The binder covers an exposed strand of the target, along with the helix beside it and the loops at either end. The strand offers backbone groups that can pair with a strand of the binder, and its side chains are mixed: some apolar, some charged. The target is an anti-sigma factor antagonist from Actinoplanes, and proteins of this family help free sigma factors by binding the proteins that hold them.

The target's sequence: MLPAHGSSGDWSEDFAVTVPFAVTKDVGNDGVARLRVTGGVDNNVSETLTALLINAIEHDDVQELVVDLTDAQFLSAAGLRCLLDARSTALRRGRGFRLQNPTVIVTQVLQVTGFAELLDPANPTT

The starting binder, 81 residues long: SNEKEFRKNLIKAVEELIKKKDVSKESIIDVVKRMREEGLAYPPDLKFVSADYEKKNGQIIFTFNFERKDGRKQYIIILMQ

Backbone model:
Amino acid sequence: MLPAHGSSGDWSEDFAVTVPFAVTKDVGNDGVARLRVTGGVDNNVSETLTALLINAIEHDDVQELVVDLTDAQFLSAAGLRCLLDARSTALRRGRGFRLQNPTVIVTQVLQVTGFAELLDPANPTT
Amino acid sequence: SNEKEFRKNLIKAVEELIKKKDVSKESIIDVVKRMREEGLAYPPDLKFVSADYEKKNGQIIFTFNFERKDGRKQYIIILMQ
């Protein structure tokens, strides 16, 4: 019944129950920033993920953001919004965006929810 | 892969610091040094630069900064809640 992350009044248990989320960011010499997501993307991590994605897009040397989903356990609705917002921001800044290694389940969700465009590389209009 | 196992070991190590209530800038730096000494899948071309953490909104966010031999930068960000 209750969410795994507890209620507003149960913060002391939050430190005893860990749901790890991690991002590895590699900024290559080829103008590509690669962010590899590990774990699940839910409401609790979505703000942090969005900030990481936007920071990567706004780096002066970056021409394309690649989000690697190899180790992503799931993407919630909040996770999907993070990716859509990052894609939109990248295109507004004249930068490319693409996903890498989505799971079969993530691919299917994107197709049935009408966001299959995330599966295709996005390039800025010239 | 070696880098996937490194991330897993780093996450596990910071989880243990949280359980022991031993999170500090010094302790998270010591985690990386110990992993390097013990060879816990530490990538040989990865130089440790710095680490920090921030507590907010019931979360702890760890940031580990590394640099590769060719000058490329790698950041590992871990969020615990």

No laboratory measurement stands behind anything here; the structures and the outcomes are all computed.

On the target, the strand runs from F21 to G28, with P20 just before it and N29 just after. V45, T48 and L52 lie on the helix, N44 and D71 in loops, and R36 and T38 on another strand. The binder lays its last strand, residues 72 to 80, along the target's strand: the backbones of its K73, Y75, I77 and L79 pair with those of the target's V27, K25, V23 and F21. Its first helix reaches P20 and D71. Each candidate below changes two binder residues in the current lead, which at first is the starting design.

## R7E and L79F

What happens if R7, on the first helix, becomes glutamate while L79, on the last strand, becomes phenylalanine? R7 forms a salt bridge with the target's D71 but sits near its R36, a like charge. L79 packs on the target's F21, V45 and T48.

The pair is computed to be unfavorable, so the lead stays. Yet E7 gains a salt bridge with R36 and hydrogen bonds to T24 and T38, and F79 keeps all of L79's contacts. Binder Q74 does lose its hydrogen bond to D26, while R72 gains a salt bridge there. The contacts don't account for the result.

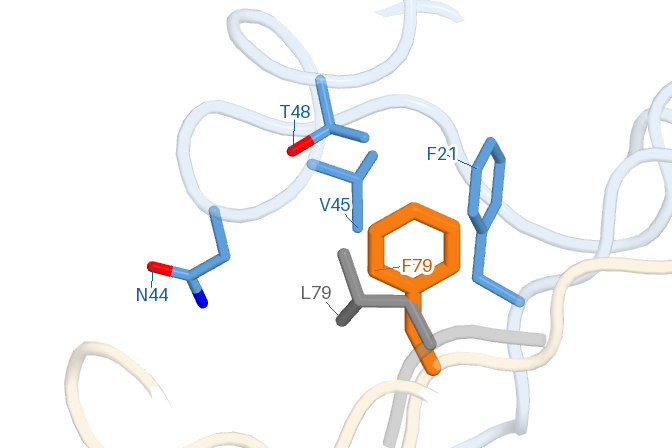
L79F on the binder, with the old side chain gray, the new one orange and the target's F21, N44, V45 and T48 blue. Only one of the repeated predictions is pictured each time, with dashes for its possible hydrogen bonds; the discussion ignores those that don't recur across predictions.

## E15L and I78V

Can two lightly used positions take apolar swaps? E15, on the first helix, only grazes the target's T18 and P20. I78, on the last strand, has slight contact with F21 and A22.

This candidate is computed to be unfavorable, and the lead is unchanged. L15 still brushes P20 but no longer T18, and V78 touches what I78 did. Differences this small don't explain the outcome.

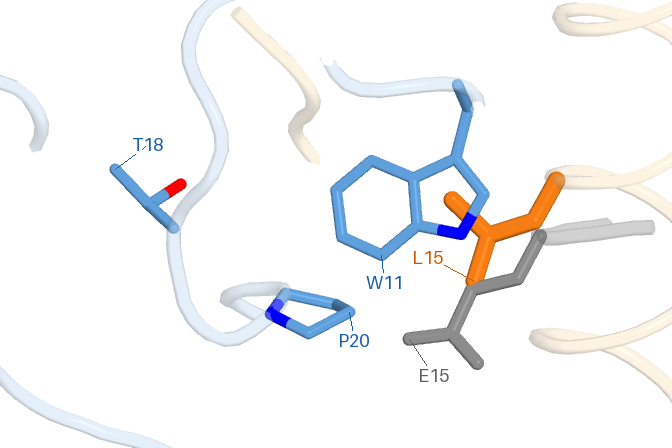
E15L on the binder, beside the target's W11, T18 and P20.

## E15F and K73E

What if E15 becomes a bulky phenylalanine and K73 a glutamate? E15 again starts with only marginal contact with T18 and P20. K73 pairs through its backbone with the target's V27.

Strongly unfavorable is the computed verdict, and the lead holds. The model cannot settle on a placement for this candidate, so there are no reliable new contacts to read and no way to say which swap does the harm.

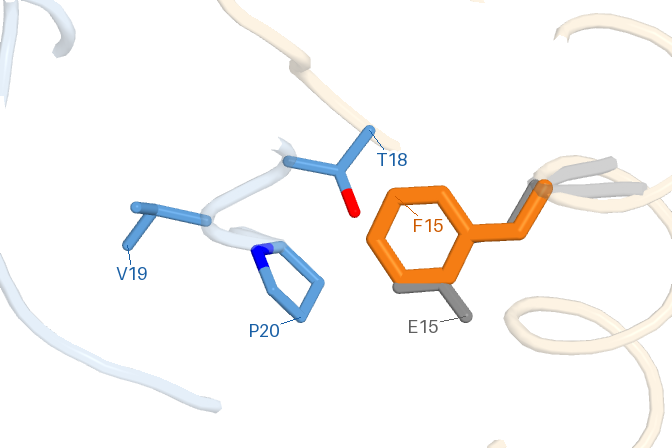
E15F on the binder, laid onto the earlier design's pose, with the target's T18, V19 and P20.

## L79S and M80H

How much does the end of the last strand depend on apolar side chains? Here L79, which packs on the target's F21, V45 and T48, becomes serine, and M80, which packs on T18 and P20, becomes histidine.

The candidate is computed to be strongly unfavorable, leaving the lead in place. The binder shifts, S79 keeps its backbone pairing but packs only on F21, and H80 has no lasting contact. Probably the small, polar serine cannot replace leucine's apolar contact, though the histidine may share the blame.

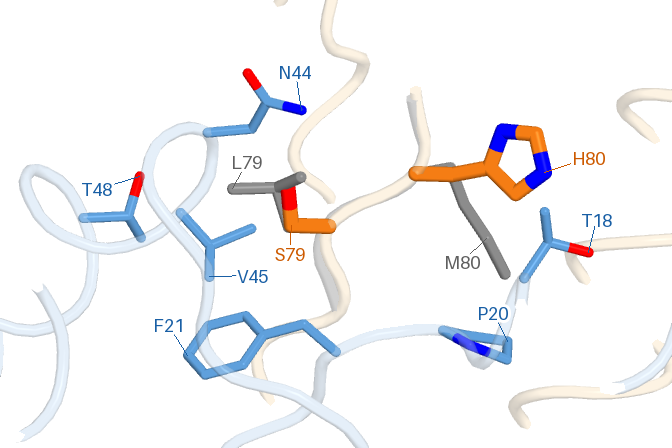
L79S and M80H on the binder, with the target's T18, P20, F21, N44, V45 and T48.

## Q59N and Q81V

Two glutamines meet the target's N44: Q59, on the binder's second strand, whose side chain hydrogen-bonds to the backbone of N44, and Q81, at the chain's end, which packs against it. What if the first becomes asparagine and the second valine?

Together they are computed to be strongly unfavorable, and the lead stands. V81 still packs on N44, but N59 merely brushes it and the hydrogen bond is gone. Asparagine carries the same amide on a shorter side chain, so a loss of reach is a likely part of the cause.

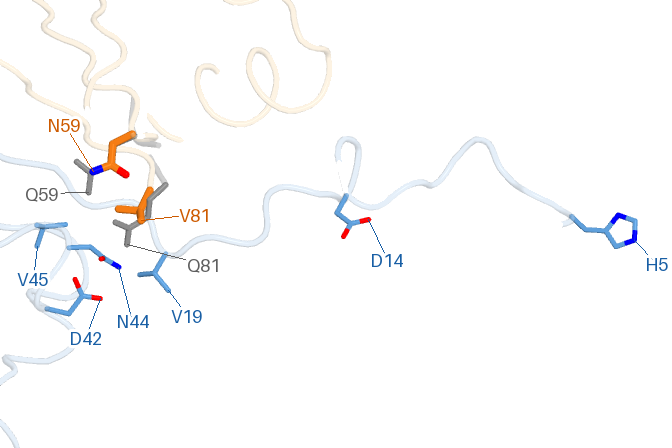
Q59N and Q81V on the binder, with the target's H5, D14, V19, D42, N44 and V45.

## Y75R and Q81L

Y75 pairs through its backbone with the target's K25 and also packs on that lysine. Can arginine take its place, while Q81, packed on N44, becomes leucine?

A strongly unfavorable effect is computed, so the lead remains. R75 keeps the backbone pairing and L81 keeps its packing, but R75 now sits close to K25, positive beside positive. That repulsion is a plausible reason, though binder R68 also loses its salt bridge with D26 and the leucine's share is unknown.

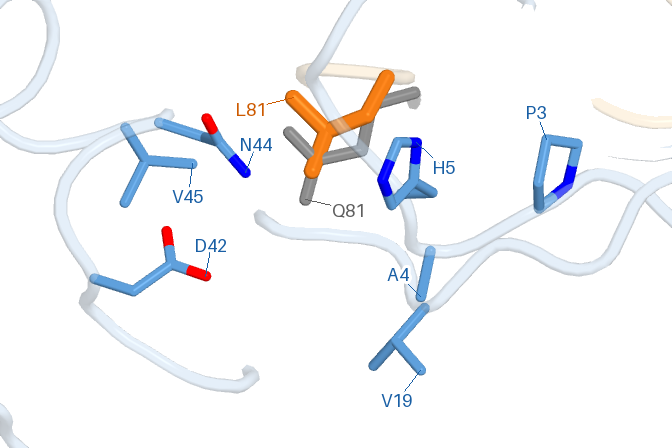
Q81L on the binder, with the target's P3, A4, H5, V19, D42, N44 and V45.

## I11K and Y75I

What if a charge goes into an apolar contact on the helix, and an aromatic ring is removed from the strand? I11 packs on the target's P20; Y75 pairs with K25 and packs on it.

The two swaps are computed to be strongly unfavorable, and the lead is kept. No placement of this candidate is trustworthy, so its contacts cannot be compared. A charged lysine is a poor match for proline's apolar surface, which may be part of it, but the loss of the tyrosine is not separated out.

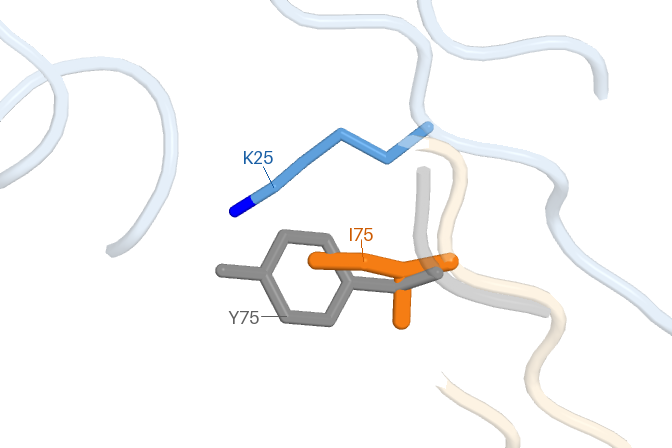
Y75I on the binder, beside the target's K25.

## K73Q and Q81M

Does it matter which side chain K73 carries, if its recorded contact is a backbone pairing with the target's V27? It becomes glutamine here, while Q81, packed on N44, becomes methionine.

The computed effect is unfavorable, and the lead does not change. Q73 keeps the backbone pairing, and M81 still packs on N44 while adding T18. Nothing in these contacts shows why the candidate falls behind.

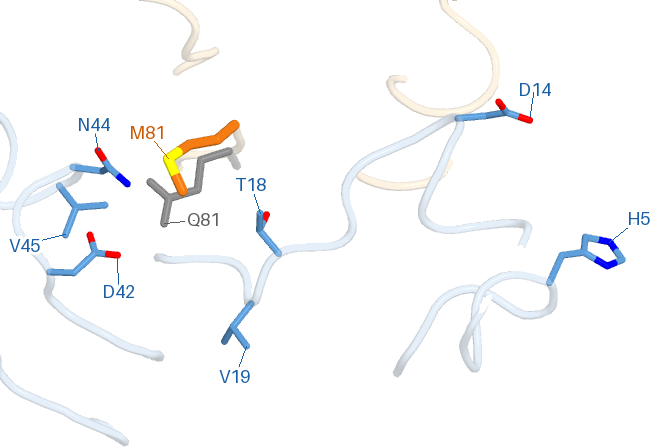
Q81M on the binder, with the target's H5, D14, T18, V19, D42, N44 and V45.

## K4R and I77Y

K4, near the start of the first helix, packs on the target's D71 and forms a salt bridge with it. I77, mid-strand, pairs with the backbone of V23 and packs on L52. What if they become arginine and tyrosine?

This candidate is computed to be favorable and becomes the current lead. R4 keeps the salt bridge, and Y77 keeps the backbone pairing while packing on both V23 and L52. The larger aromatic side chain probably covers more apolar surface, but the arginine arrives with it, so the gain belongs to the pair.

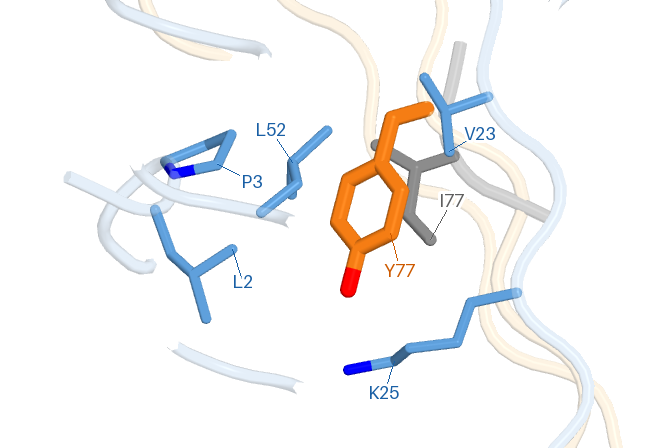
I77Y on the binder, with the target's L2, P3, V23, K25 and L52.

## E15I and K55H

With R4 and Y77 in the lead, what do swaps at two weakly engaged positions do? E15 just skims the target's V17, T18 and P20, and K55, on the binder's first strand, has no steady contact. They become isoleucine and histidine.

The change is computed to be neutral, and the lead stays. The binder does shift: I15 packs on the target's F15, binder residues K8 and I11 reach its W11, and K12 reaches D14. H55 still touches nothing steadily. Why these new contacts bring no predicted gain is unclear.

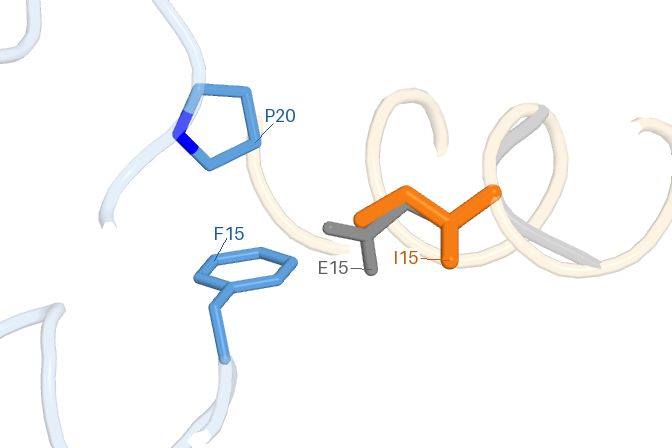
E15I on the binder, with the old binder laid onto the new pose and the target's F15 and P20.

## Q74E and I78M

Q74, on the last strand, packs on the target's T24 and D26 and hydrogen-bonds to D26. I78 makes slight contact with F21 and A22. What if they become glutamate and methionine?

The result is computed to be strongly unfavorable, so the lead is retained. E74 loses the hydrogen bond and sits close to D26, where two negative charges probably repel. M78 touches the same residues as before, but binder M80 no longer packs on P20, so the glutamate may not be the whole story.

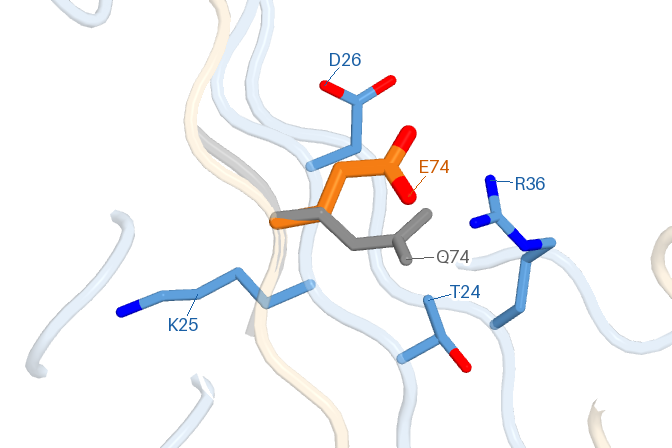
Q74E on the binder, with the target's T24, K25, D26 and R36.

## Y77I and Q81L

What if position 77 goes back to isoleucine, this time with Q81 changed to leucine? In the lead, Y77 pairs with V23 and packs on V23 and L52, while Q81 packs on N44.

Computed to be strongly unfavorable, the candidate leaves the lead as it was. I77 keeps the backbone pairing and L52 but no longer packs on V23, and the shifted binder loses L79's contact with T48. The smaller side chain, without a ring, likely covers less of the target; leucine at 81 could also contribute.

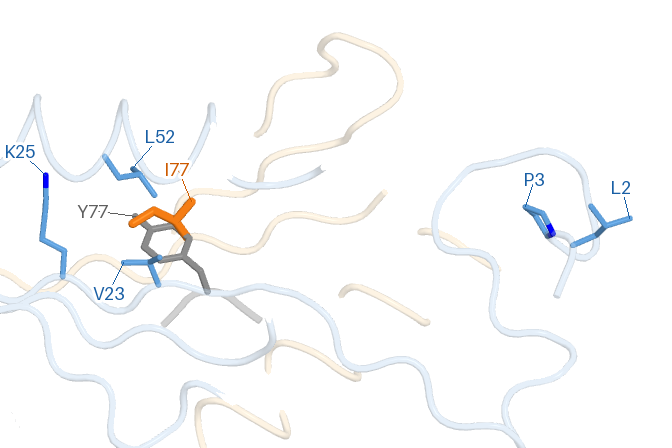
Y77I on the binder, with the target's L2, P3, V23, K25 and L52.

## Y77F and L79R

Is the ring of Y77 enough without its hydroxyl, and can L79 give way to a long, charged arginine? Y77 packs on the target's V23 and L52, and L79 on F21, V45 and T48.

The answer is computed to be strongly unfavorable for the two together, and the lead persists. F77 packs on L52 alone. R79 gains a salt bridge with D42 but gives up T48, and binder Q81 stops packing on N44. Arginine's charge probably suits this apolar contact poorly, though the phenylalanine is not cleared.

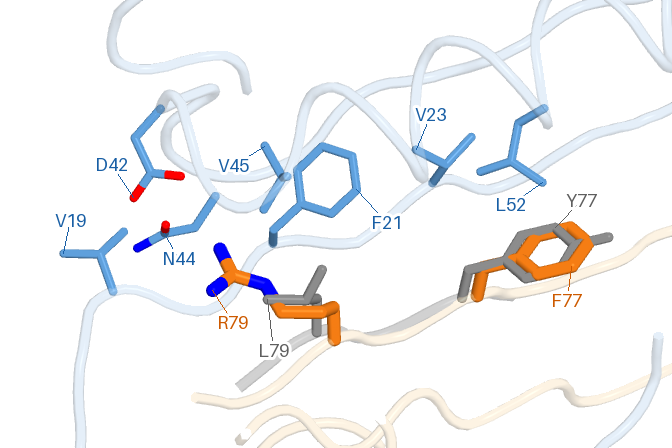
Y77F and L79R on the binder, with the target's V19, F21, V23, D42, N44, V45 and L52.

## K21G and Y75E

Y75 packs on the target's K25 and pairs with its backbone. Could an opposite charge serve there instead? Glutamate takes its place, while K21, a loop residue with only a light touch on the target's W11, becomes glycine.

The effect is computed to be neutral, and the lead does not move. E75 keeps both the pairing and the packing, G21 touches nothing, and binder Y77 loses V23. The attraction between glutamate and lysine may make up for the lost ring.

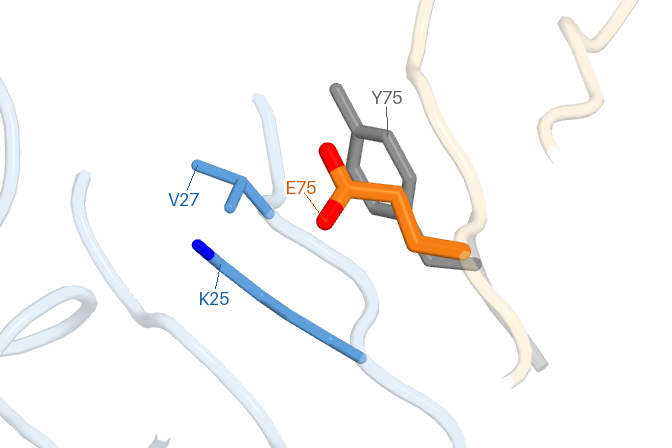
Y75E on the binder, with the target's K25 and V27.

## Q59S and I61W

What if Q59, with its side-chain hydrogen bond to the backbone of N44, becomes a short serine, and its strand neighbor I61, which scarcely meets the target's T48, becomes a large tryptophan?

An unfavorable effect is computed, and the lead is unmoved. W61 packs on F21 and T48, but S59 reaches nothing, L79 loses T48, and binder E3 ends up near D26, a like charge. The missing hydrogen bond is a likely cost, one the tryptophan's extra contact does not appear to repay.

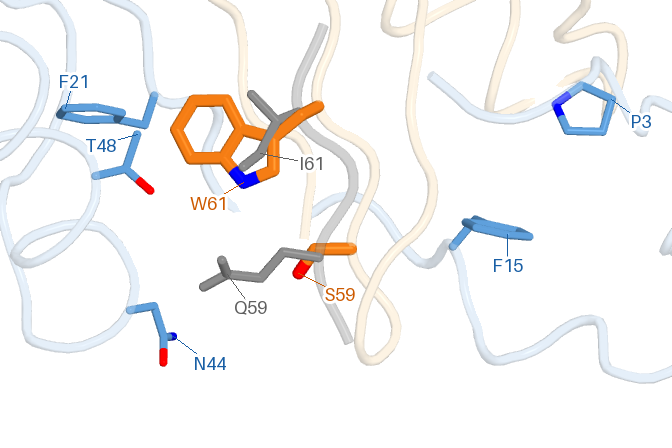
Q59S and I61W on the binder, with the target's P3, F15, F21, N44 and T48.

## R7L and V31A

Position 7 returns, now with an apolar side chain. R7 holds a salt bridge with the target's D71 while sitting near R36. What does leucine do there, paired with V31A on the second helix, where valine has no steady contact?

The pair is computed to be favorable and replaces the current lead. The binder shifts, and L7 packs on A22 and T38; A31 still touches nothing. Apolar packing there may be worth more than the salt bridge it replaces, although V31A could contribute indirectly.

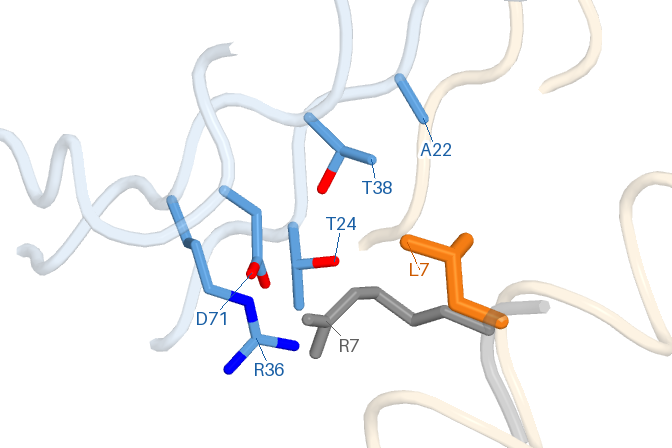
R7L on the binder, with the target's A22, T24, R36, T38 and D71.

## L7Y and M80I

If leucine sits at position 7, might a larger aromatic sit there too? L7, packed on A22 and T38, becomes tyrosine, and M80, packed on P20, becomes isoleucine.

Computed to be strongly unfavorable, this candidate does not displace the lead. The binder shifts again, and Y7 packs on T24 in place of A22 and T38. I80 still packs on P20. Tyrosine is probably too large to sit as leucine does, but the isoleucine is not ruled out as a cause.

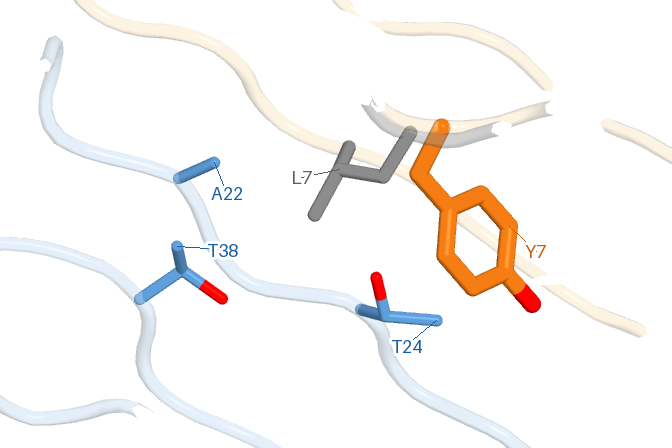
L7Y on the binder, with the target's A22, T24 and T38.

## I61M and K73L

What do apolar swaps do at I61, which has a faint contact with T48, and at K73, which meets V27 through its backbone? They become methionine and leucine.

They are computed to be neutral, and the lead carries on. M61 now packs on T48, and L73 keeps its backbone pairing. Since that pairing does not depend on the side chain, its survival may be why so little changes.

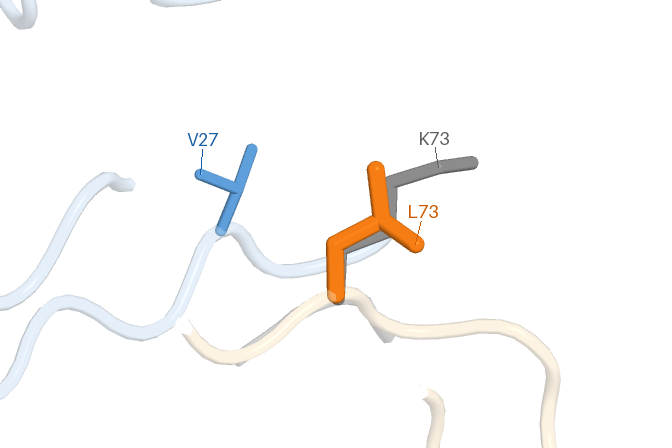
K73L on the binder, beside the target's V27.

## N57D and Y75E

Glutamate at 75 comes up once more, now with L7 in the lead. Y75 pairs with K25 and packs on K25 and V27. N57, a loop residue that lightly meets the target's E47, becomes aspartate. Does the new setting matter?

Again the effect is computed to be neutral, and the lead stays. E75 forms a salt bridge with K25 but no longer packs on V27, D57 has no steady contact, and binder Y77 loses V23 and K25. A gain in charge pairing probably balances a loss of packing.

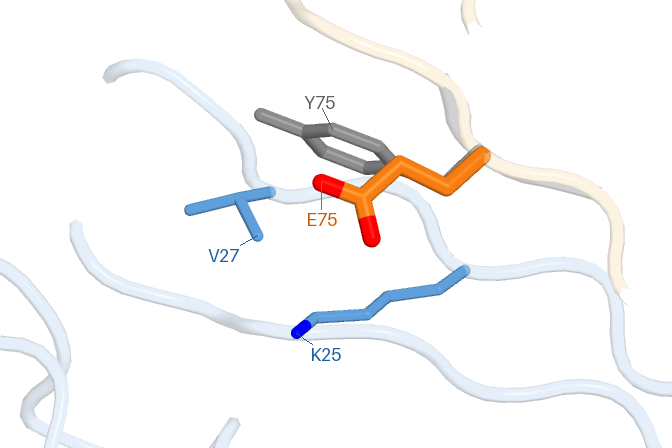
Y75E on the binder, with the target's K25 and V27.

## What this target wants

The best design overall is the starting binder with K4R, I77Y, R7L and V31A, and it is predicted to be far better than the start: SNEREFLKNLIKAVEELIKKKDVSKESIIDAVKRMREEGLAYPPDLKFVSADYEKKNGQIIFTFNFERKDGRKQYIYILMQ

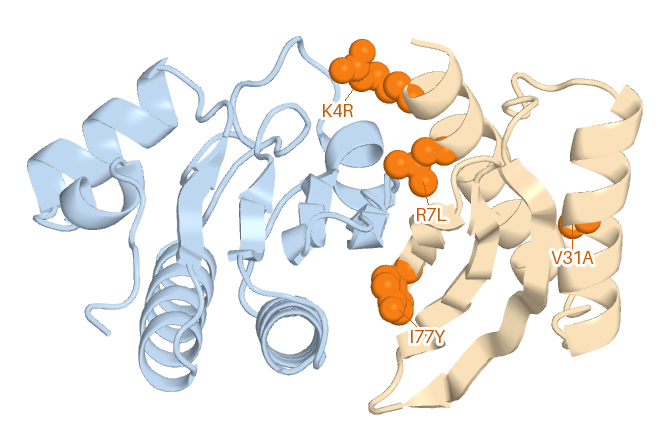
The whole final complex, with the target pale blue, the binder pale orange and the side chains that differ from the start shown as orange spheres.

The predictions favor a binder strand paired along the target's F21 to V27, with side chains chosen to suit each neighbor. Position 77 does best with tyrosine, over V23 and L52; isoleucine and phenylalanine both fare worse there, though always alongside another swap. Position 79 favors leucine against F21, V45 and T48, and serine, arginine and even phenylalanine all appear in losing pairs. At 80, methionine on P20 is the safe choice.

Charge matters near the target's K25 and D26. Position 75 accepts tyrosine or glutamate, but arginine there looks risky. Position 74 favors neutral glutamine, which can hydrogen-bond to D26, over glutamate. At 73 the backbone pairing is the main contact, and leucine is tolerated.

On the first helix, the predictions favor leucine at 7, not glutamate or tyrosine, an apolar residue at 11 against P20, and a positive charge at 4 for D71. Position 15 gives no clear rule.

Near N44, glutamine at 59 is worth keeping, since both shorter replacements lose its hydrogen bond and rank lower. Glutamine at 81 is also the safer choice, because every pair that replaces it with an apolar residue does worse. As most of these swaps were tried only in pairs, the lessons are leanings rather than proofs.